Mutating a minibinder against sulfurtransferase TusA

The target is the sulfurtransferase TusA: MTPSISDTTIQHHLDTQGLICPEPVMMLHRTIRKADAGEVIEILATDPATTRDIPNFCRHLGHTLVHQETLAENVDLNIDPDEIRVAGDDNAPTSATLYRYLVKKKNA

The starting minibinder is: PSLKEMLEERIKLAEKMSFKEAARFLNEVFRNAFDLFLEMEESEDADEEFDDMEREFRRRKRLIREKKKEAKKNQ

A model of the two together, with the target as the first chain:
């Protein structure tokens, strides 16, 4: 059983809504490099690939996935106009599922 | 060849492409490369290799911005 999430202290908050793989995982890595060992990062994401990529990232680099949940559905996508999605997808959905992750940085 | 070297080669190929072609091509290249990296066995070099891939991803972003500017100048 995982510990209660309401008792977890979160030191870093990372908003990756509207971004697609691999950018959420790359932003997480940058945040982890700035964090102290054992600190917890909260990640918000809307790309469903993150449901596989963030657990794999934690396993591959040795961090701990403390929590993973679906927060909401029908969240409006806030697409950064400088980000490139698949070309020609002018009818991309304007809403997505919102995922939340807590990742704890490995000990050095 | 390393994933970093492969990404460098693909970015160079994209220099000759139009904005939309380069964006689509590199989006797929980077997605596949990161999927492969994350599915490989752990290695002692994983942090450094990921840093190298992040640098290439930033180079990709810079190239795509340049191409977007070029496409708008031709309008």
């Amino acid at each position: 059983m995982t510990p209660s999430i309401s008792d977890t202290t979160i030191q870093h908050h990372l908003d990756t809504q509207g971004l697609i793989c691999p950018e959420p995982v790359m932003m997480l890595h940058r945040t982890i490099r700035k964090a102290d060992a054992g600190e917890v990062i909260e990640i918000l994401a809307t790309d469903p690939a993150t449901t596989r990529d963030i657990p794999n990232f934690c396993r591959h680099l040795g961090h701990t996935l403390v929590h993973q949940e679906t927060l909401a559905e029908n969240v409006d996508l806030n697409i950064d106009p400088d980000e490139i999605r698949v070309a020609g997808d002018d009818n991309a959905p304007t809403s997505a599922t919102l995922y939340r992750y807590l990742v704890k940085k490995k000990n050095a | 060849p390393s994933l970093k070297e492969m990404l460098e080669e693909r970015i160079k190929l994209a220099e000759k492409m139009s904005f939309k072609e380069a964006a689509r091509f590199l989006n797929e290249v980077f997605r596949n490369a990161f999927d492969l990296f994350l599915e490989m066995e752990e290695s002692e070099d994983a942090d450094e290799e990921f840093d190298d891939m992040e640098r290439e991803f930033r180079r990709r972003k810079r190239l795509i911005r340049e191409k977007k500017k070029e496409a708008k100048k031709n309008q």

Every structure and outcome here reflects how a computer model sees the interface, and none comes from an experiment.

What happens when the binder has leucine in place of Asn27 and aspartate in place of Glu54? Predicted affinity is far lower, so the starting design remains the parent, the design on which the next trial builds. Asn27, on helix 2, only grazes the target's Ile20, Ile84 and Arg85, while Glu54, on helix 3, rests on the target's Met26 and forms a salt bridge with its Arg30. A shorter acid may not reach that arginine, but the variant cannot be placed reliably, and either mutation could be responsible.

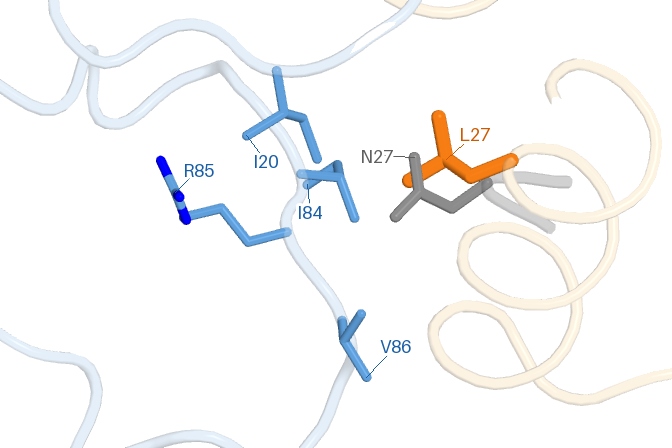
Leucine (orange) in place of Asn27 (gray), overlaid on the parent's pose, with target residues Ile20, Ile84 and Arg85 in blue. Throughout, dashed lines are the polar contacts of just the one model drawn; some don't hold up in repeat predictions, and the text doesn't count them.

What about phenylalanine in place of Glu41, in the loop between helices 2 and 3? Computed binding goes down sharply. The glutamate only brushes the target's His60, and the variant has no dependable pose, so the contacts leave this loss unexplained.

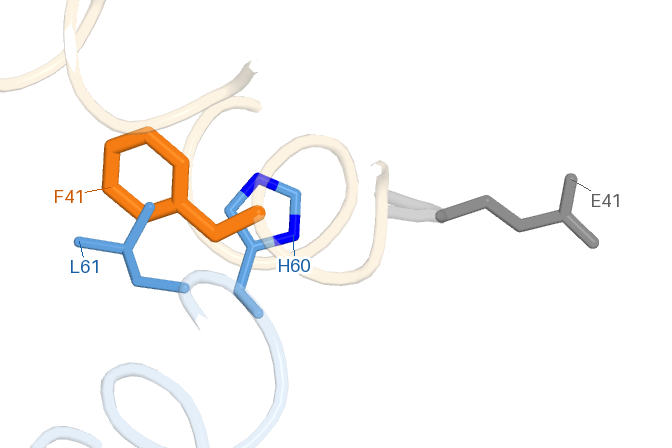
Phenylalanine in place of Glu41, overlaid on the parent's pose near the target's His60 and Leu61.

How does helix 3 respond to histidine in place of Asp47 and alanine in place of Phe50? The predicted effect is negative. Asp47 pairs with the target's Lys106, and Phe50 fills a target patch made of Val25, Met26, His29, Phe57 and Leu61. The variant's placement is uncertain, but losing the charge, the large nonpolar ring or both plausibly accounts for the drop.

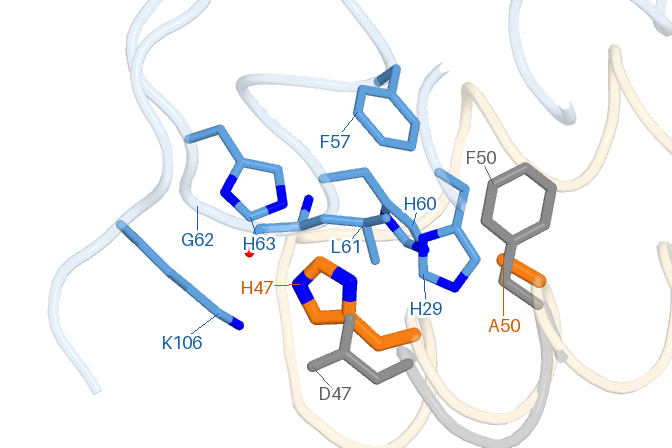
Histidine in place of Asp47 and alanine in place of Phe50, overlaid on the parent's pose near the target's His29, Phe57 and Lys106.

What does arginine in place of Lys68 do, farther along helix 3? This design is predicted to bind much more tightly, and it becomes the parent. The lysine skims the target's Pro81 and Asp82, and the arginine holds no lasting contact. Elsewhere, the binder's Phe37 gains the target's Leu61, and the binder's Met53 meets the target's Met26. The benefit may be indirect, since the arginine's own contacts do not explain it.

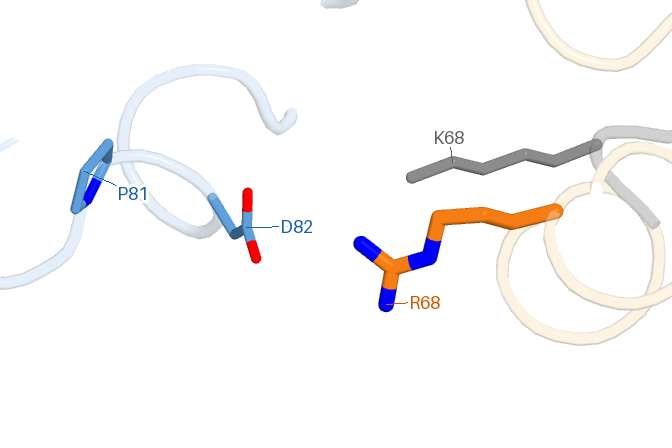
Arginine in place of Lys68, with the target's Pro81 and Asp82.

And glutamine in place of Glu54? The mutation is expected to reduce affinity greatly. Glutamate lies against the target's Met26 and Arg30. Glutamine keeps both, adds the target's His29 and hydrogen bonds to the backbone of that methionine. The side chains are similar in size, which suggests that a negative charge near the arginine matters more than added contact.

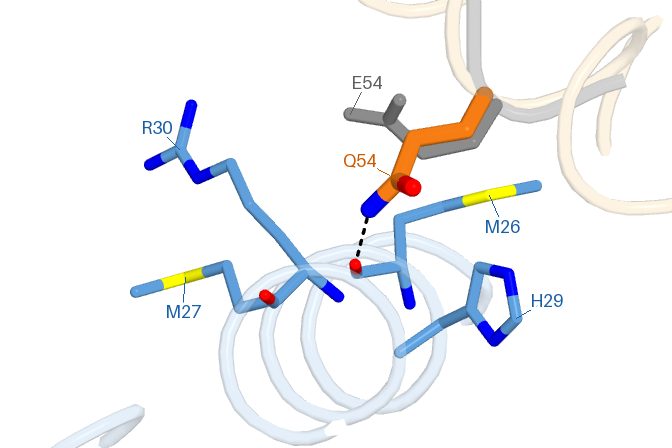
Glutamine in place of Glu54, with the target's Met26, His29 and Arg30.

What follows from histidine in place of Phe34, on helix 2? Predicted affinity is much lower. Phenylalanine sits against the target's Pro22, Val25 and Asp53, whereas histidine touches its Val25 and Met26 and hydrogen bonds to its His29. Despite gains elsewhere, the binder's Phe37 loses its hold on the target's His60 and Leu61. A polar ring probably suits this largely nonpolar spot poorly.

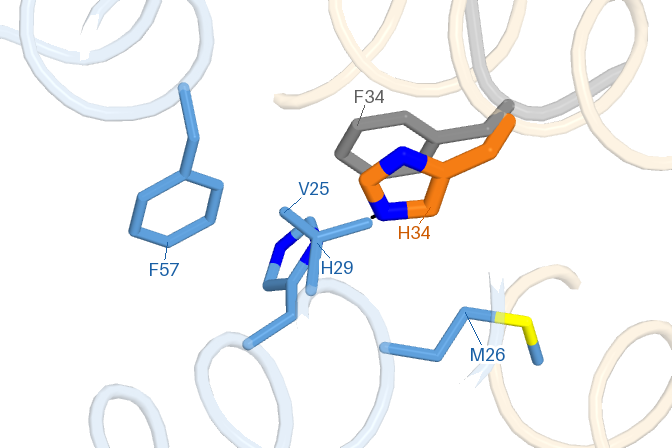
Histidine in place of Phe34 near the target's Val25, Met26 and His29, with the earlier binder overlaid on the new pose.

How does helix 2 fare with tryptophan in place of Phe37 and isoleucine in place of Leu38? Computed binding goes up, and both mutations are carried forward. As the pose shifts, position 37 trades the target's His60 and Leu61 for its His29, and position 38 moves from the target's Asn56 to its Phe57 while staying on His60. The binder's Asp47 also leaves the target's Lys106 for its Arg33. The larger ring and branched side chain may fit this aromatic surface better, though the trial cannot divide the credit.

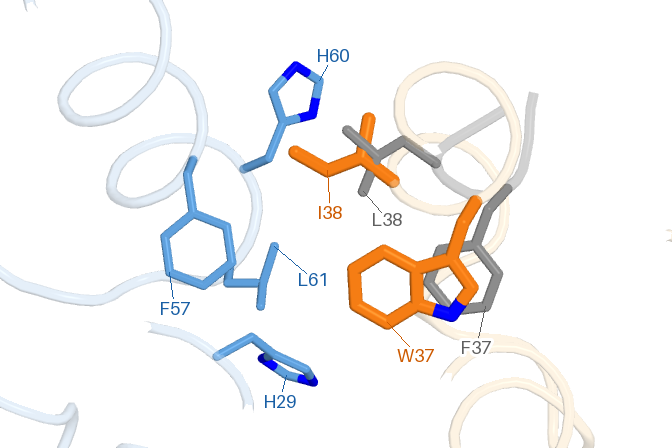
Tryptophan in place of Phe37 and isoleucine in place of Leu38 near the target's His29, Phe57 and His60, with the earlier binder overlaid on the new pose.

What comes of glutamate in place of Asp51, on helix 3? The variant is predicted to bind more weakly. Aspartate bridges the target's Arg30 and Arg33, but glutamate keeps only the latter. The binder moves, its Phe34 leaving the target's Pro22 and Met26, and its Trp37 leaving the target's His29. Length seems to matter here even when charge is preserved.

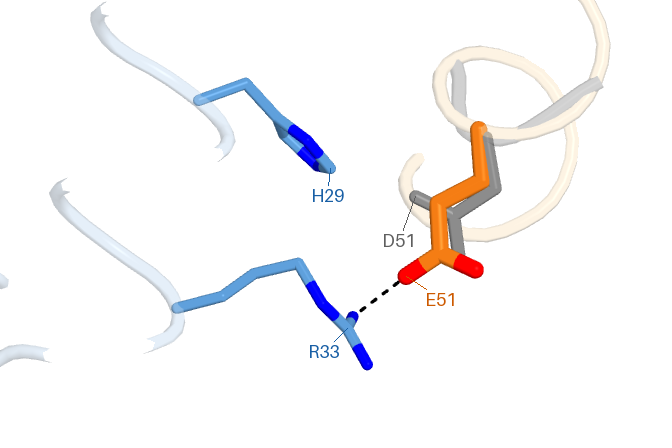
Glutamate in place of Asp51 near the target's His29 and Arg33, with the earlier binder overlaid on the new pose.

What if the binder has lysine in place of Arg24 and glycine in place of Arg60? Predicted affinity is about the same, and the parent stays. Position 24, on helix 2, loses a faint touch on the target's Ala87. Position 60, on helix 3, gives up the target's Val86 and just reaches its Ile84. New packing by the binder's Leu26 and Asn27 against that isoleucine may compensate.

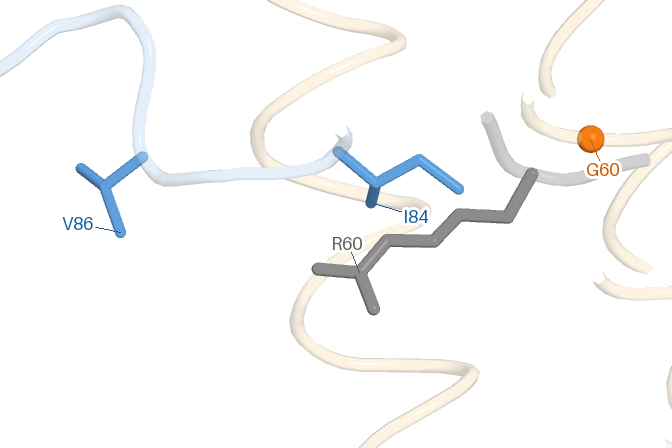
Glycine in place of Arg60, with the target's Ile84 and Val86.

How about glutamate in place of Asp47 with leucine in place of the binder's Phe57, both on helix 3? Computed binding hardly moves, so neither is kept. Glutamate retains the packing against the target's Arg33, adding a salt bridge there and a hydrogen bond to its His29. Leucine keeps the target's Glu23 but loses its Pro22 and Met26. A gain and a loss may be cancelling.

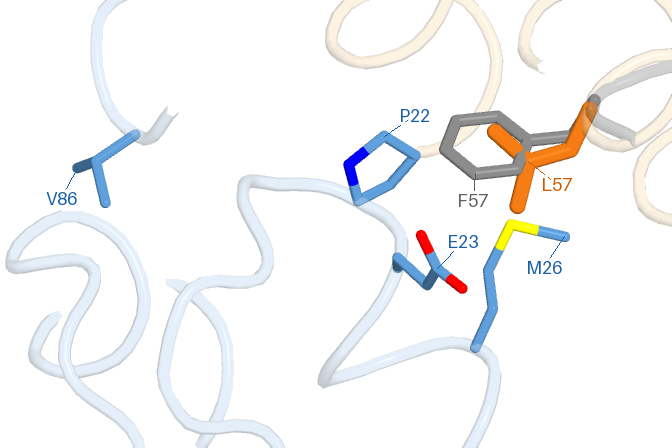
Leucine in place of the binder's Phe57, with the target's Pro22, Glu23 and Met26.

What is the result of proline in place of Glu41 and alanine in place of Arg60? The pair is expected to reduce affinity. The loop residue exchanges packing on the target's Leu61 for a glancing touch on its His60, position 60 loses the target's Val86, and the pose shifts. Since glycine at position 60 is tolerated in another pairing, suspicion falls on proline constraining the loop, though this is not isolated.

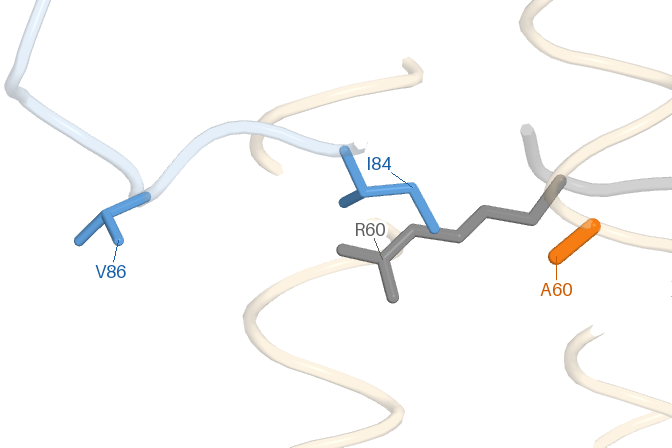
Alanine in place of Arg60, with the target's Ile84 and Val86.

What happens with glutamine in place of Trp37? The predicted effect is strongly negative. Tryptophan leans on the target's His29, while glutamine finds no stable partner. This lone mutation suggests that the site needs a broad aromatic face, which a flexible amide cannot supply.

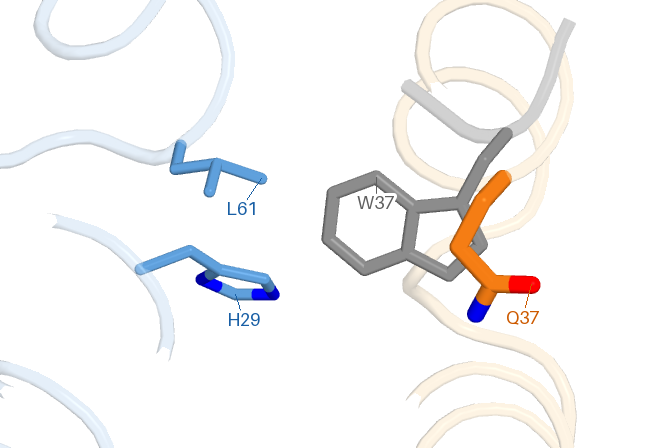
Glutamine in place of Trp37, with the target's His29 and Leu61.

And isoleucine in place of Phe19, together with arginine in place of Met53? Computed binding falls steeply. Phe19, on helix 2, lightly touches the target's Asp90, and Met53, on helix 3, grazes its Met26. The variant yields no trustworthy pose, and such slight contacts explain little. The binder's own packing may suffer, or arginine may be unwelcome near the target's positive charges.

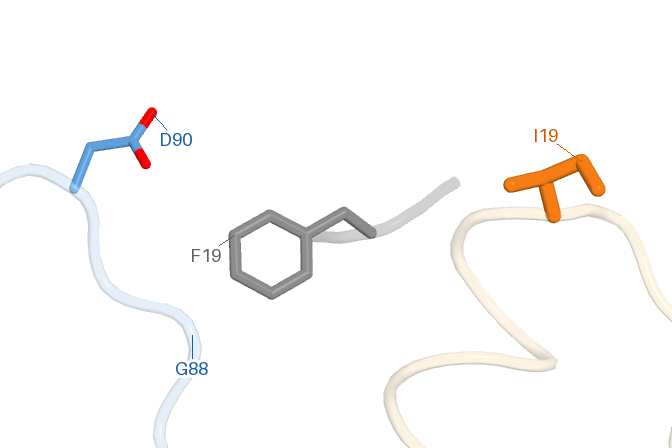
Isoleucine in place of Phe19, overlaid on the parent's pose near the target's Gly88 and Asp90.

How does the binder do with histidine in place of Arg31 and asparagine in place of Phe57? It is predicted to bind far more weakly. Arg31, on helix 2, scarcely meets the target's Pro22, whereas the phenylalanine covers its Pro22, Glu23 and Met26. Exchanging that ring for a small polar group is the likelier cause, but the mutations come together and the new pose is uncertain.

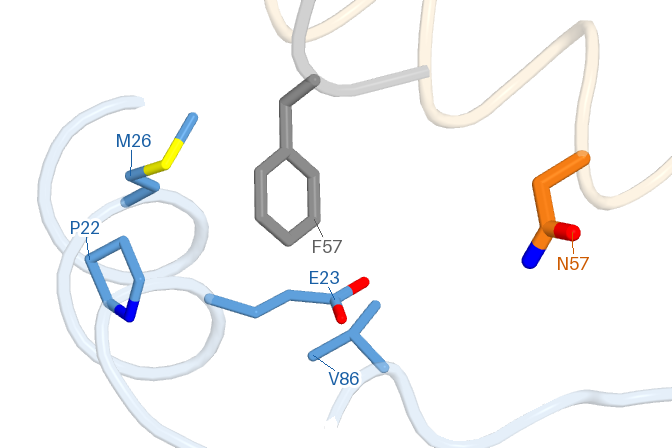
Asparagine in place of the binder's Phe57, overlaid on the parent's pose near the target's Pro22, Glu23 and Met26.

What of aspartate in place of Phe34 with tyrosine in place of the binder's Phe57? Predicted affinity is again far lower, and no reliable pose emerges. In the parent, both rings press on the target's Pro22 and Met26, and Phe34 also reaches the target's Val25 and Phe57. Burying an acid there is probably costly, although tyrosine's hydroxyl could contribute too.

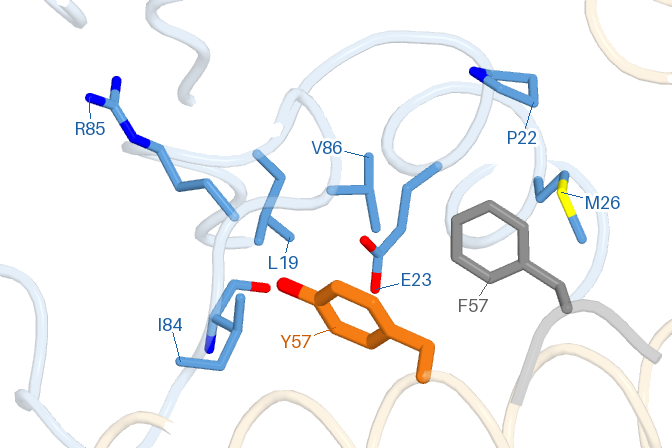
Tyrosine in place of the binder's Phe57, overlaid on the parent's pose near the target's Pro22, Glu23 and Met26.

What do leucine in place of Phe34 and glutamate in place of Asp47 do together? They are expected to enhance affinity, and this design becomes the parent. Leucine keeps the target's Pro22 and Val25, exchanging its Met26 and Phe57 for Asp53, while the binder's Trp37 picks up that target phenylalanine. Where aspartate simply rests on the target's Arg33, glutamate makes a salt bridge and a backbone hydrogen bond with it, plus a hydrogen bond to the target's His29. Unlike histidine or aspartate, leucine keeps position 34 nonpolar, which may let the glutamate's bonds pay off, but neither mutation is tested alone.

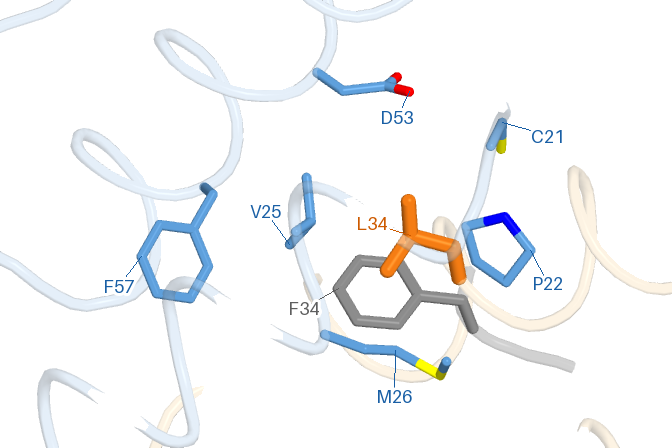
Leucine in place of Phe34, with the target's Pro22, Val25 and Asp53.

What does glutamine in place of Glu39 bring to helix 2? Computed binding is essentially unchanged, and the parent is retained. Either side chain only skims the target's His60, so this charge appears unimportant. Elsewhere, a salt bridge forms from the binder's Lys20 to the target's Asp90, and one from the binder's Lys61 to the target's Glu83 disappears.

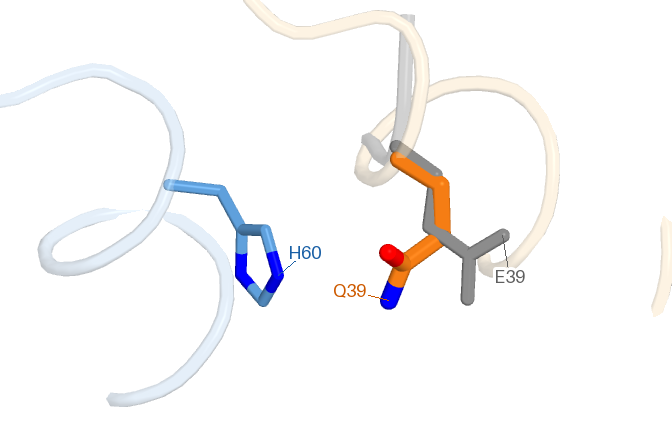
Glutamine in place of Glu39, with the target's His60.

The best design overall carries Leu34, Trp37, Ile38, Glu47 and Arg68, with a confidently modelled interface and far higher predicted affinity than the start: PSLKEMLEERIKLAEKMSFKEAARFLNEVFRNALDLWIEMEESEDAEEEFDDMEREFRRRKRLIREKRKEAKKNQ

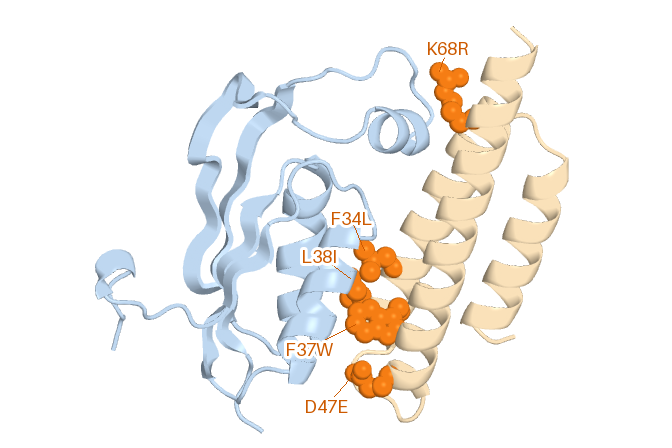
The final complex, with the target pale blue, the binder pale orange and the mutated side chains as orange spheres.

What, then, does TusA want from a binder? The predictions favor a nonpolar center. On helix 2, Leu34 covers the target's Pro22 and Val25, while Trp37 and Ile38 share the target surface formed by His29, Phe57, His60 and Leu61. On helix 3, the binder's aromatic Phe50 and Phe57 both meet the target's Met26.

Around that center, the predictions favor complementary charges of suitable length: the binder's Glu47 and Asp51 for the target's Arg33, Glu54 for its Arg30, Glu42 for its Lys106, and Lys61 for its Glu23 and Glu83. They also prefer arginine at binder position 68, for unclear reasons. They argue against polar replacements at binder positions 34 and 37, a longer acid at 51, a neutral amide at 54 and phenylalanine at 41. Less certainly, since the evidence comes from paired mutations, they discourage proline at 41 and stripping the ring from position 50 or 57.